The target was an OsmC family protein from a Flavobacteriales bacterium.

Target sequence: MESTQRSVTAELSGAPYTTRITSRGLELVADEPGDHGGADLGMRPHEILLGALASCTAITVRMYADRKQWDVGPIRVTATMDRKQEGREVETNIALTLGVSNAMPADQRERLLQIAGLCPVHRTLQSPIAISMSLEA

Starting nanobody, numbered sequentially along the chain: QVKLEESGGGLVQAGGSLRLSCAASGSISSLNIVGWFRQAPGKEREFVADIMLRFGETYYADSVKGRFTIYRDNYKNTVYLQMNSLKPEDTAVYYCNALVPSTLEDYWGQGTQVTVSS

Folding the sequences together gives this model.
């Protein structure tokens, strides 16, 4: 059984709610919009989640296309989340739309759609997830 | 880590058949897409066929559709390529390839020679 570990750190240290997220010396900014008391200087956490899914999908499609020497041109993935909360119950539906800029035969486009579903973030989100919390000493 | 070993290549008359095997070390369920590419002398490596192991969906290059069949053994870490109605232009070194999106890794076998005589 193989496992991998990925780690990020989010630090909120200034004004509400601009948050700096770092990993491997790389940086991303999260925030909230003004009508939620934020400074609107970064994407909301759910938007970042959708961005992770969308970018993983695009990368997976590109890797597959490159192996086939299919020139797909620029790839666009749009992820839309509908999240419904009824008391303590939460139902989440995420829809993805894949676009490739170059014309391709229909069977190749269908294959790319099938491949898009194999991205590892898809698998993570559709598998059981355990989340634990602890305090720093 | 994934290690791929091809077998089943050889010399065959035009119109004949061969079955290539690609055996993967470790769990084959950790390999999302397994397929075959081929390279003839002086030419670029080209796609032949692949199979999405999770769902069993196959895809073929136009040049081999109807003649080649890719499938997996549910009880072994092995993917097969059944090649029927072989033609001299099918002569090439055939490489097994495994694409593992979860680790962004791409594995290749060492290749097996297929020679189709006219």
């Amino acid at each position: 059984m193989e496992s991998t570990q990925r780690s990020v750190t989010a630090e909120l240290s200034g004004a509400p709610y601009t948050t700096r997220i770092t990993s491997r010396g790389l940086e991303l900014v999260a925030d909230e919009p003004g009508d939620h008391g934020g400074a609107d200087l970064g994407m909301r956490p759910h938007e970042i989640l959708l961005g992770a899914l969308a970018s993983c999908t695009a990368i997976t499609v590109r890797m597959y296309a490159d192996r086939k020497q299919w020139d797909v041109g620029p790839i666009r993935v749009t992820a839309t989340m509908d999240r419904k909360q009824e008391g303590r119950e939460v139902e989440t539906n995420i829809a993805l739309t894949l676009g490739v800029s170059n014309a391709m035969p229909a069977d190749q486009r269908e294959r790319l759609l099938q491949i898009a579903g194999l991205c590892p973030v898809h698998r993570t989100l559709q598998s059981p997830i355990a989340i634990s919390m602890s305090l720093e000493a | 880590q994934v290690k791929l070993e091809e077998s089943g290549g050889g010399l065959v008359q035009a119109g004949g058949s061969l079955r290539l095997s690609c055996a993967a070390s470790g769990s084959i369920s950790s390999l999302n897409i397994v397929g075959w590419f081929r390279q003839a002398p002086g030419k670029e490596r080209e796609f032949v066929a692949d199979i999405m192991l999770r769902f069993g969906e196959t895809y073929y290059a136009d040049s081999v559709k109807g003649r080649f069949t890719i499938y997996r053994d549910n009880y072994k870490n092995t993917v097969y390529l059944q090649m029927n109605s072989l033609k001299p232009e099918d002569t090439a070194v055939y490489y097994c390839n495994a694409l593992v999106p979860s680790t962004l890794e791409d594995y290749w076998g060492q290749g097996t020679q297929v020679t189709v005589s006219s």

All structures and binding outcomes described here came from computational prediction, and none was measured experimentally.

The first variant, I33K+T58A, was disfavored by the calculation. In the starting binder, I33 of CDR1 rested against target Y64, I115 and L118, while T58 of CDR2 only grazed target R111. The variant could not be placed on the target with confidence. Putting a charged lysine into a hydrophobic patch was the likelier cause, although the two mutations were not tested separately.

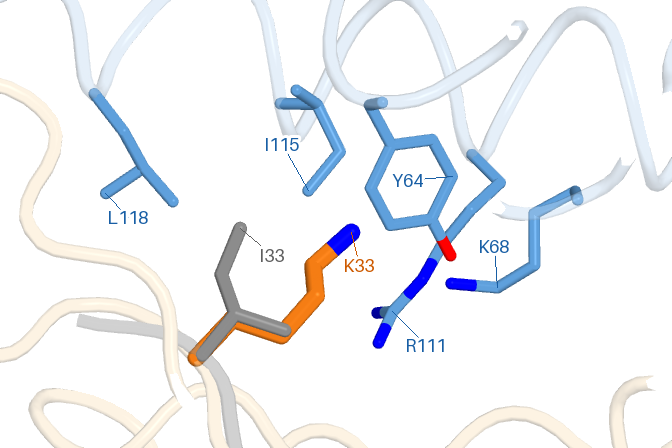
I33K overlaid on the earlier design's pose near target Y64, I115 and L118, with the old side chain gray, the new one orange and target residues blue. Here and below, any dashes link polar atoms that lie close in one sampled model; the text goes by what most predictions agree on, which may be fewer bonds.

D50Q, in CDR2, was predicted to be harmful. The binder's aspartate had formed salt bridges with target K68 and R111, and had both hydrogen-bonded to and lain against target Y64. With glutamine, no reliable binding mode emerged. Glutamine can still form hydrogen bonds but is longer and uncharged, which suggested that this site called for a compact negative group between the two positive ones.

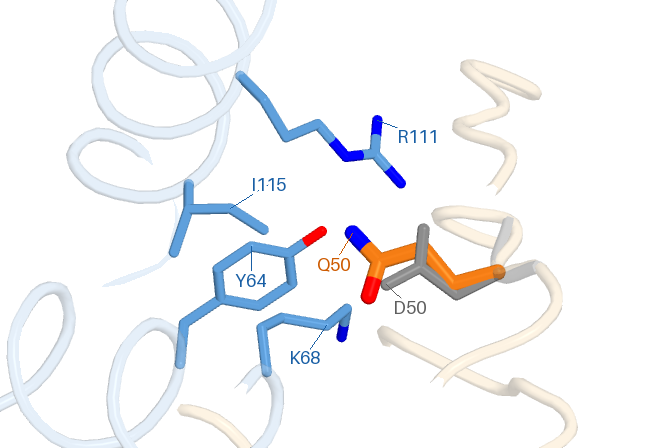
D50Q overlaid on the earlier design's pose, with target Y64, K68, R111 and I115.

With M52I, also in CDR2, the modelled interaction became much stronger. Isoleucine met the same target residues as methionine had (R111, Q114, I115 and L118), and binder L104 lost its contact with target M63. These contacts did not account for the gain, though a shorter, branched side chain may have fitted the helical surface with less loss of flexibility. This variant became the best design so far.

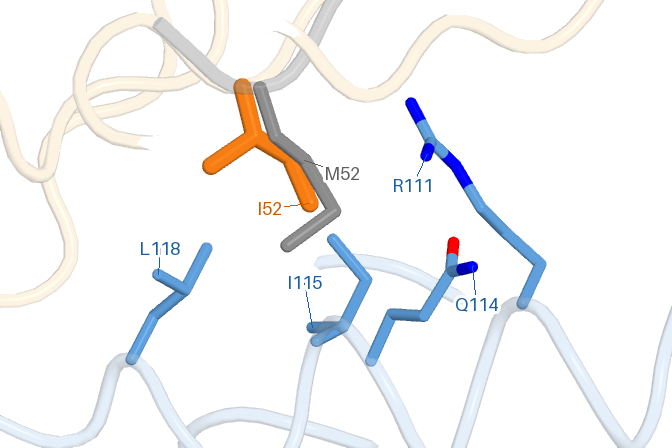
M52I beside target R111, Q114, I115 and L118.

E57L+L104R was predicted to be beneficial. In CDR2, L57 preserved the glutamate's backbone hydrogen bond to target R111 and its contact with target Q114. In CDR3, L104 had reached only target I59, whereas R104 also lay along target M63 and P120 and hydrogen-bonded to target T60. Binder L99 meanwhile lost contact with target R67. Arginine's long aliphatic stem and polar tip plausibly suited this mixed surface, but its contribution could not be separated from that of L57. Both mutations were carried forward.

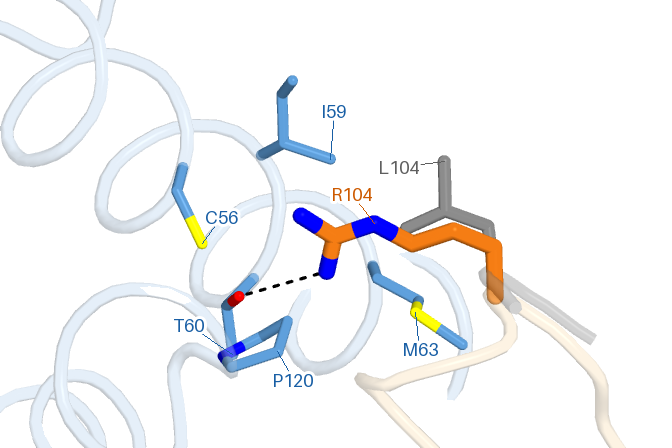
L104R with target C56, I59, T60, M63 and P120.

T103R was predicted to be neutral. Neither threonine nor arginine at this CDR3 position held a persistent contact with the target, so the added charge apparently had little to act on. The mutation was not kept.

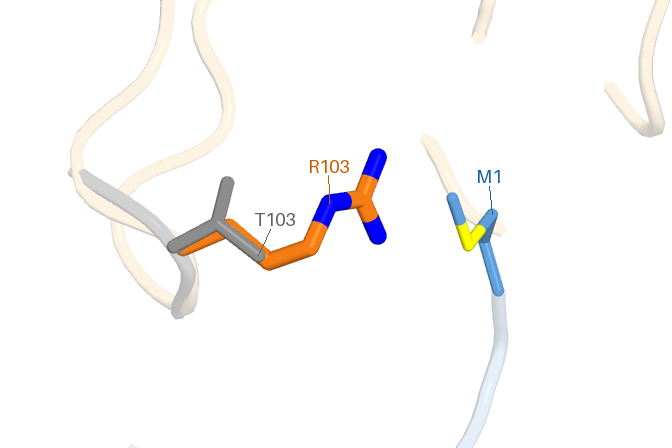
T103R shown with target M1.

I33V left the modelled interaction essentially unchanged. Valine, one carbon shorter, only brushed the target Y64, I115 and L118 side chains that isoleucine had sat against, while binder L99 regained contact with target R67. The CDR1 site thus seemed to tolerate a smaller hydrophobic residue, but the best design so far retained I33.

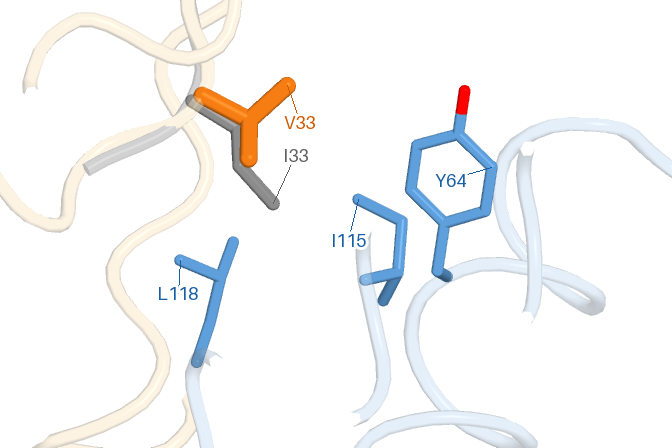
I33V facing target Y64, I115 and L118.

D50S+D106L was strongly disfavored by the calculation, and the model found no dependable placement for the binder. Serine removed the CDR2 charge that paired with target K68 and R111, and leucine removed the CDR3 salt bridge to target R67. Two acidic partners for a basic stretch of the target were therefore lost together. The result agreed with D50Q in pointing to the importance of binder D50, but left the share of D106L unresolved.

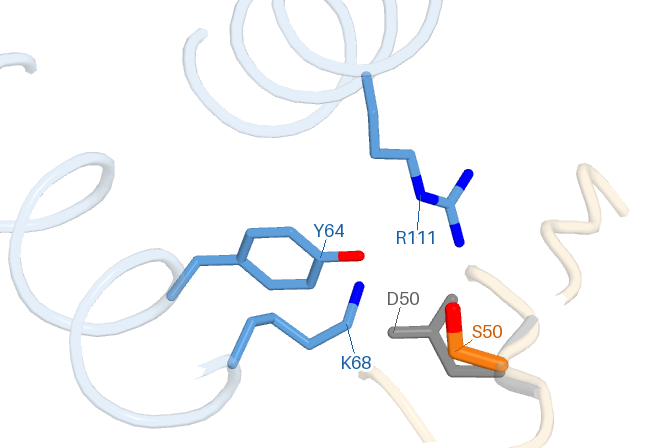
D50S overlaid on the earlier design's pose, with target Y64, K68 and R111.

I52F+L57F+D106E was predicted to be highly deleterious. Binder I52 and L57 had both adjoined the target helix bearing R111 and Q114, and binder D106 had paired with target R67. The variant's position on the target was too uncertain to assign new contacts. Two aromatic rings may have crowded the CDR2 contact, and the longer glutamate may have misplaced an otherwise conserved charge, but no single mutation could be blamed.

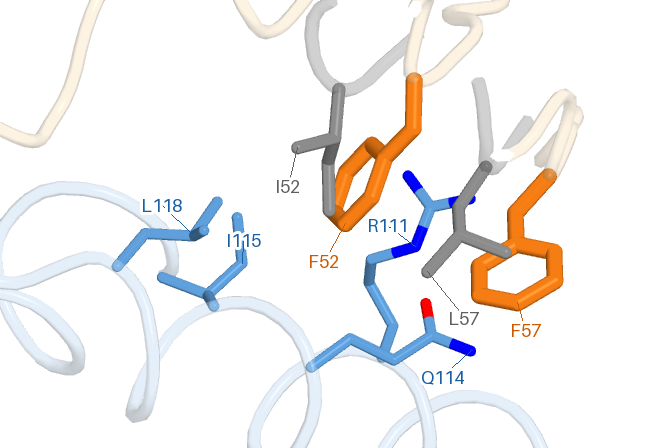
I52F and L57F with target R111, Q114, I115 and L118.

The calculation favored S29D+N32D+S102E. In CDR1, position 29 had no lasting target contact before or after, and D32 came lightly against target L118 and R123, where N32 had by then had no stable partner. In CDR3, E102 skimmed target R6 and P120 as serine had, and L99 recovered its contact with target R67. No new salt bridge appeared, so direct contacts explained little. Added negative charge near target R6 and R123 may have helped through longer-range attraction. All three mutations entered the best design so far.

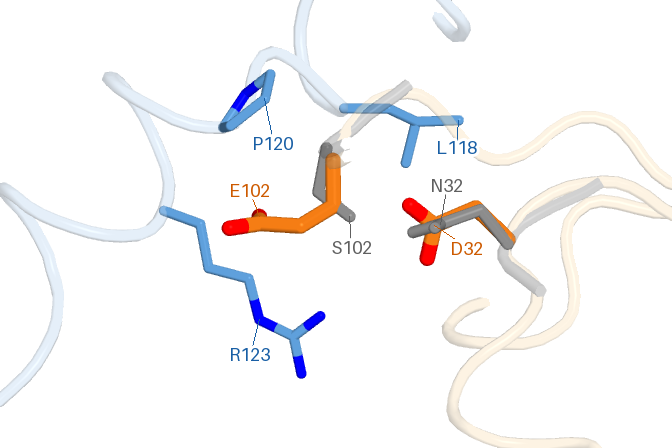
S102E and N32D with target L118, P120 and R123.

With I33V+R54L+R104F, the modelled interaction weakened. V33 again sat loosely on target Y64, I115 and L118. In CDR2, R54 had leaned on target R123 despite their like charges, and L54 hardly reached it. F104 contacted target I59 and M63 but lacked the arginine's hydrogen bond to target T60 and its contact with target P120. Gains elsewhere did not compensate: a salt bridge from binder D32 to target R123, a backbone hydrogen bond between binder D50 and target R111, and a contact between binder P101 and target P120. Since I33V alone had been neutral in an earlier design, the two arginine replacements were the more likely source of the loss.

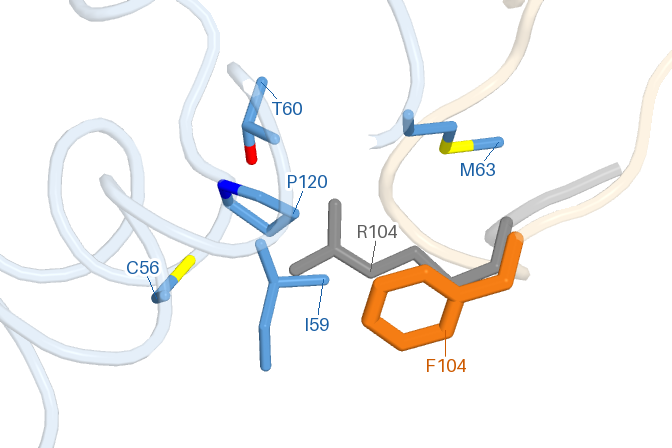
R104F with target C56, I59, T60, M63 and P120.

V100I was predicted to be harmless but brought no advantage. The CDR3 valine had made only marginal contact with target M63, and isoleucine made none consistently, although neighboring binder P101 gained a contact with target L118. The side chain appeared peripheral to the interface, and V100 was retained.

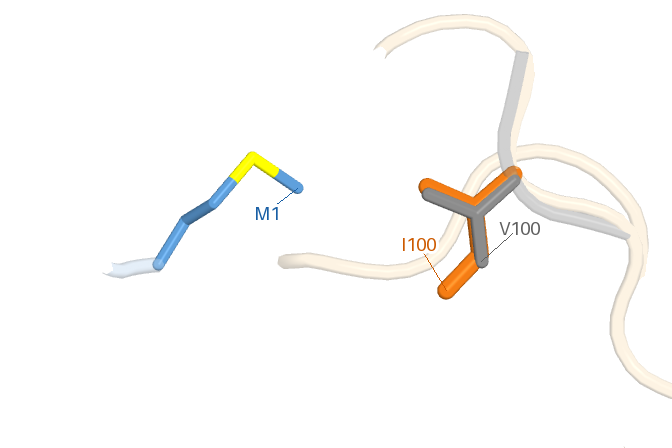
V100I shown with target M1.

L99F+T103R, both in CDR3, made no clear difference to the calculation. F99 kept the leucine's contacts with target M63 and R67 but lost that with target Y64. R103 formed a salt bridge to target E2, where threonine had had no regular partner. That pairing, near the target's presumably mobile N-terminus, may have been worth little or been offset by the change at binder position 99. Neither mutation was adopted.

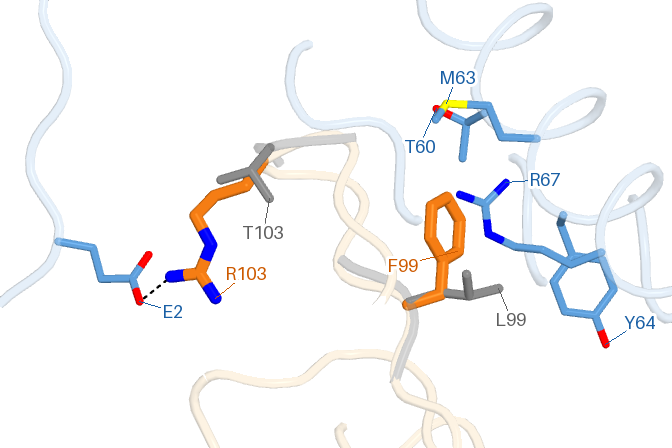
L99F and T103R with target E2, T60, M63, Y64 and R67.

I33V, now made in the design carrying the three added acidic residues, was again predicted to be neutral. As before, valine loosened the contact with target Y64, I115 and L118 at no evident cost, suggesting that hydrophobic character mattered more here than a tight fit. Isoleucine stayed.

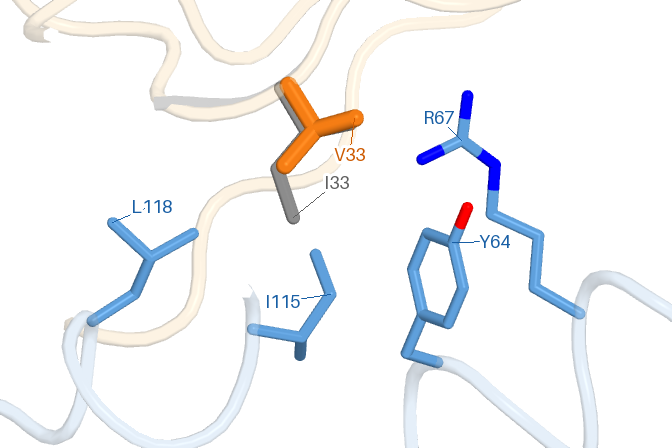
I33V with target Y64, R67, I115 and L118.

R54L+R104F+D106S was predicted to be deleterious. L54 gave up the contact with target R123, and F104 contacted target I59 and M63 while losing target T60 and P120. Binder D106 no longer had a steady partner in the best design so far, and S106 merely grazed target R67. Binder D32, D50 and P101 made the same gains as in I33V+R54L+R104F, again without rescuing the variant. Removing the like-charge pair at target R123 was evidently not enough to help in this combination.

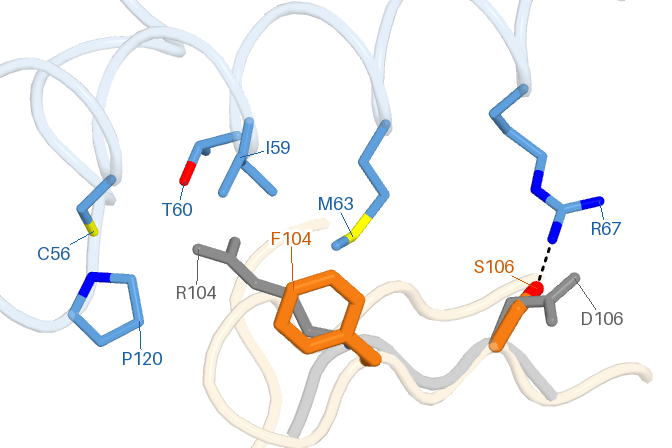
R104F and D106S with target C56, I59, T60, M63, R67 and P120.

R104F+D106V also gave a weaker modelled interaction, this time with binder R54 intact. Neither aspartate nor valine at binder position 106 engaged the target consistently, and F104 once more traded target T60 and P120 for target M63. R104F was common to three disfavored variants, so loss of the arginine and its hydrogen bond was the simplest explanation, although that mutation was never made alone.

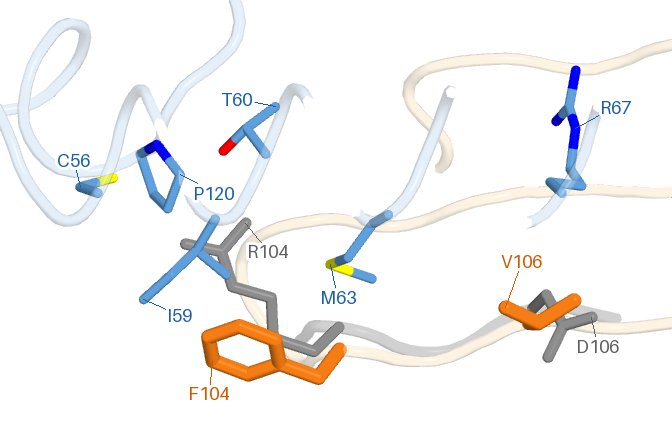
R104F and D106V with target C56, I59, T60, M63, R67 and P120.

The best design overall carried S29D+N32D+M52I+E57L+S102E+L104R. The calculation favored it by a wide margin over the starting nanobody, and its interface was predicted with moderate confidence.

Final sequence: QVKLEESGGGLVQAGGSLRLSCAASGSIDSLDIVGWFRQAPGKEREFVADIILRFGLTYYADSVKGRFTIYRDNYKNTVYLQMNSLKPEDTAVYYCNALVPETREDYWGQGTQVTVSS

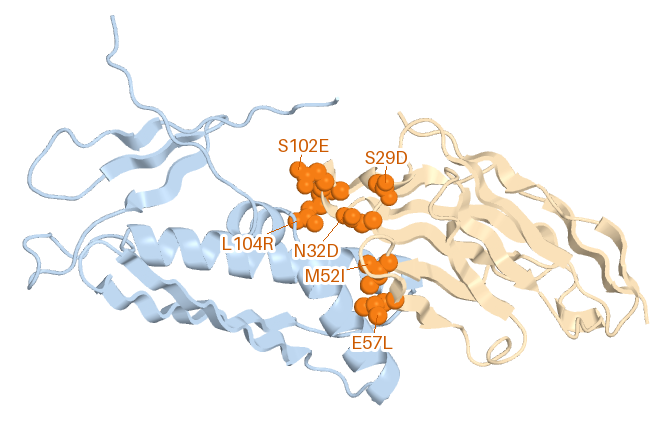
The final complex, with the target pale blue, the binder pale orange and side chains that differ from the start as orange spheres.

Taken together, the predictions favored a binder that covered the target's hydrophobic Y64, I115 and L118 patch with compact aliphatic side chains and met the surrounding basic residues with negative charge. At binder position 52, isoleucine gave the clearest single gain, while position 33 accepted isoleucine or valine. Aspartate was preferred at binder position 50, facing target Y64, K68 and R111. Binder position 104 appeared to need a long side chain able to hydrogen-bond to target T60 while lying against target I59 and P120, as arginine did. Leucine at binder position 57 and acidic residues at 29, 32 and 102 were favored only as parts of combinations.

Binder L99 covered target M63, Y64 and R67, and phenylalanine there showed no advantage in the one combination tried. Binder Y59 (against target W70, D107 and R111), F47 (against target K68) and K65 (paired with target D107) also supported the modelled interface but were never varied. The substitutions tried at binder positions 100 and 103 offered no predicted gain. The calculations argued against removing the charge at binder position 50 and, less directly, against lysine at 33, phenylalanines at 52 and 57 together, and phenylalanine at 104.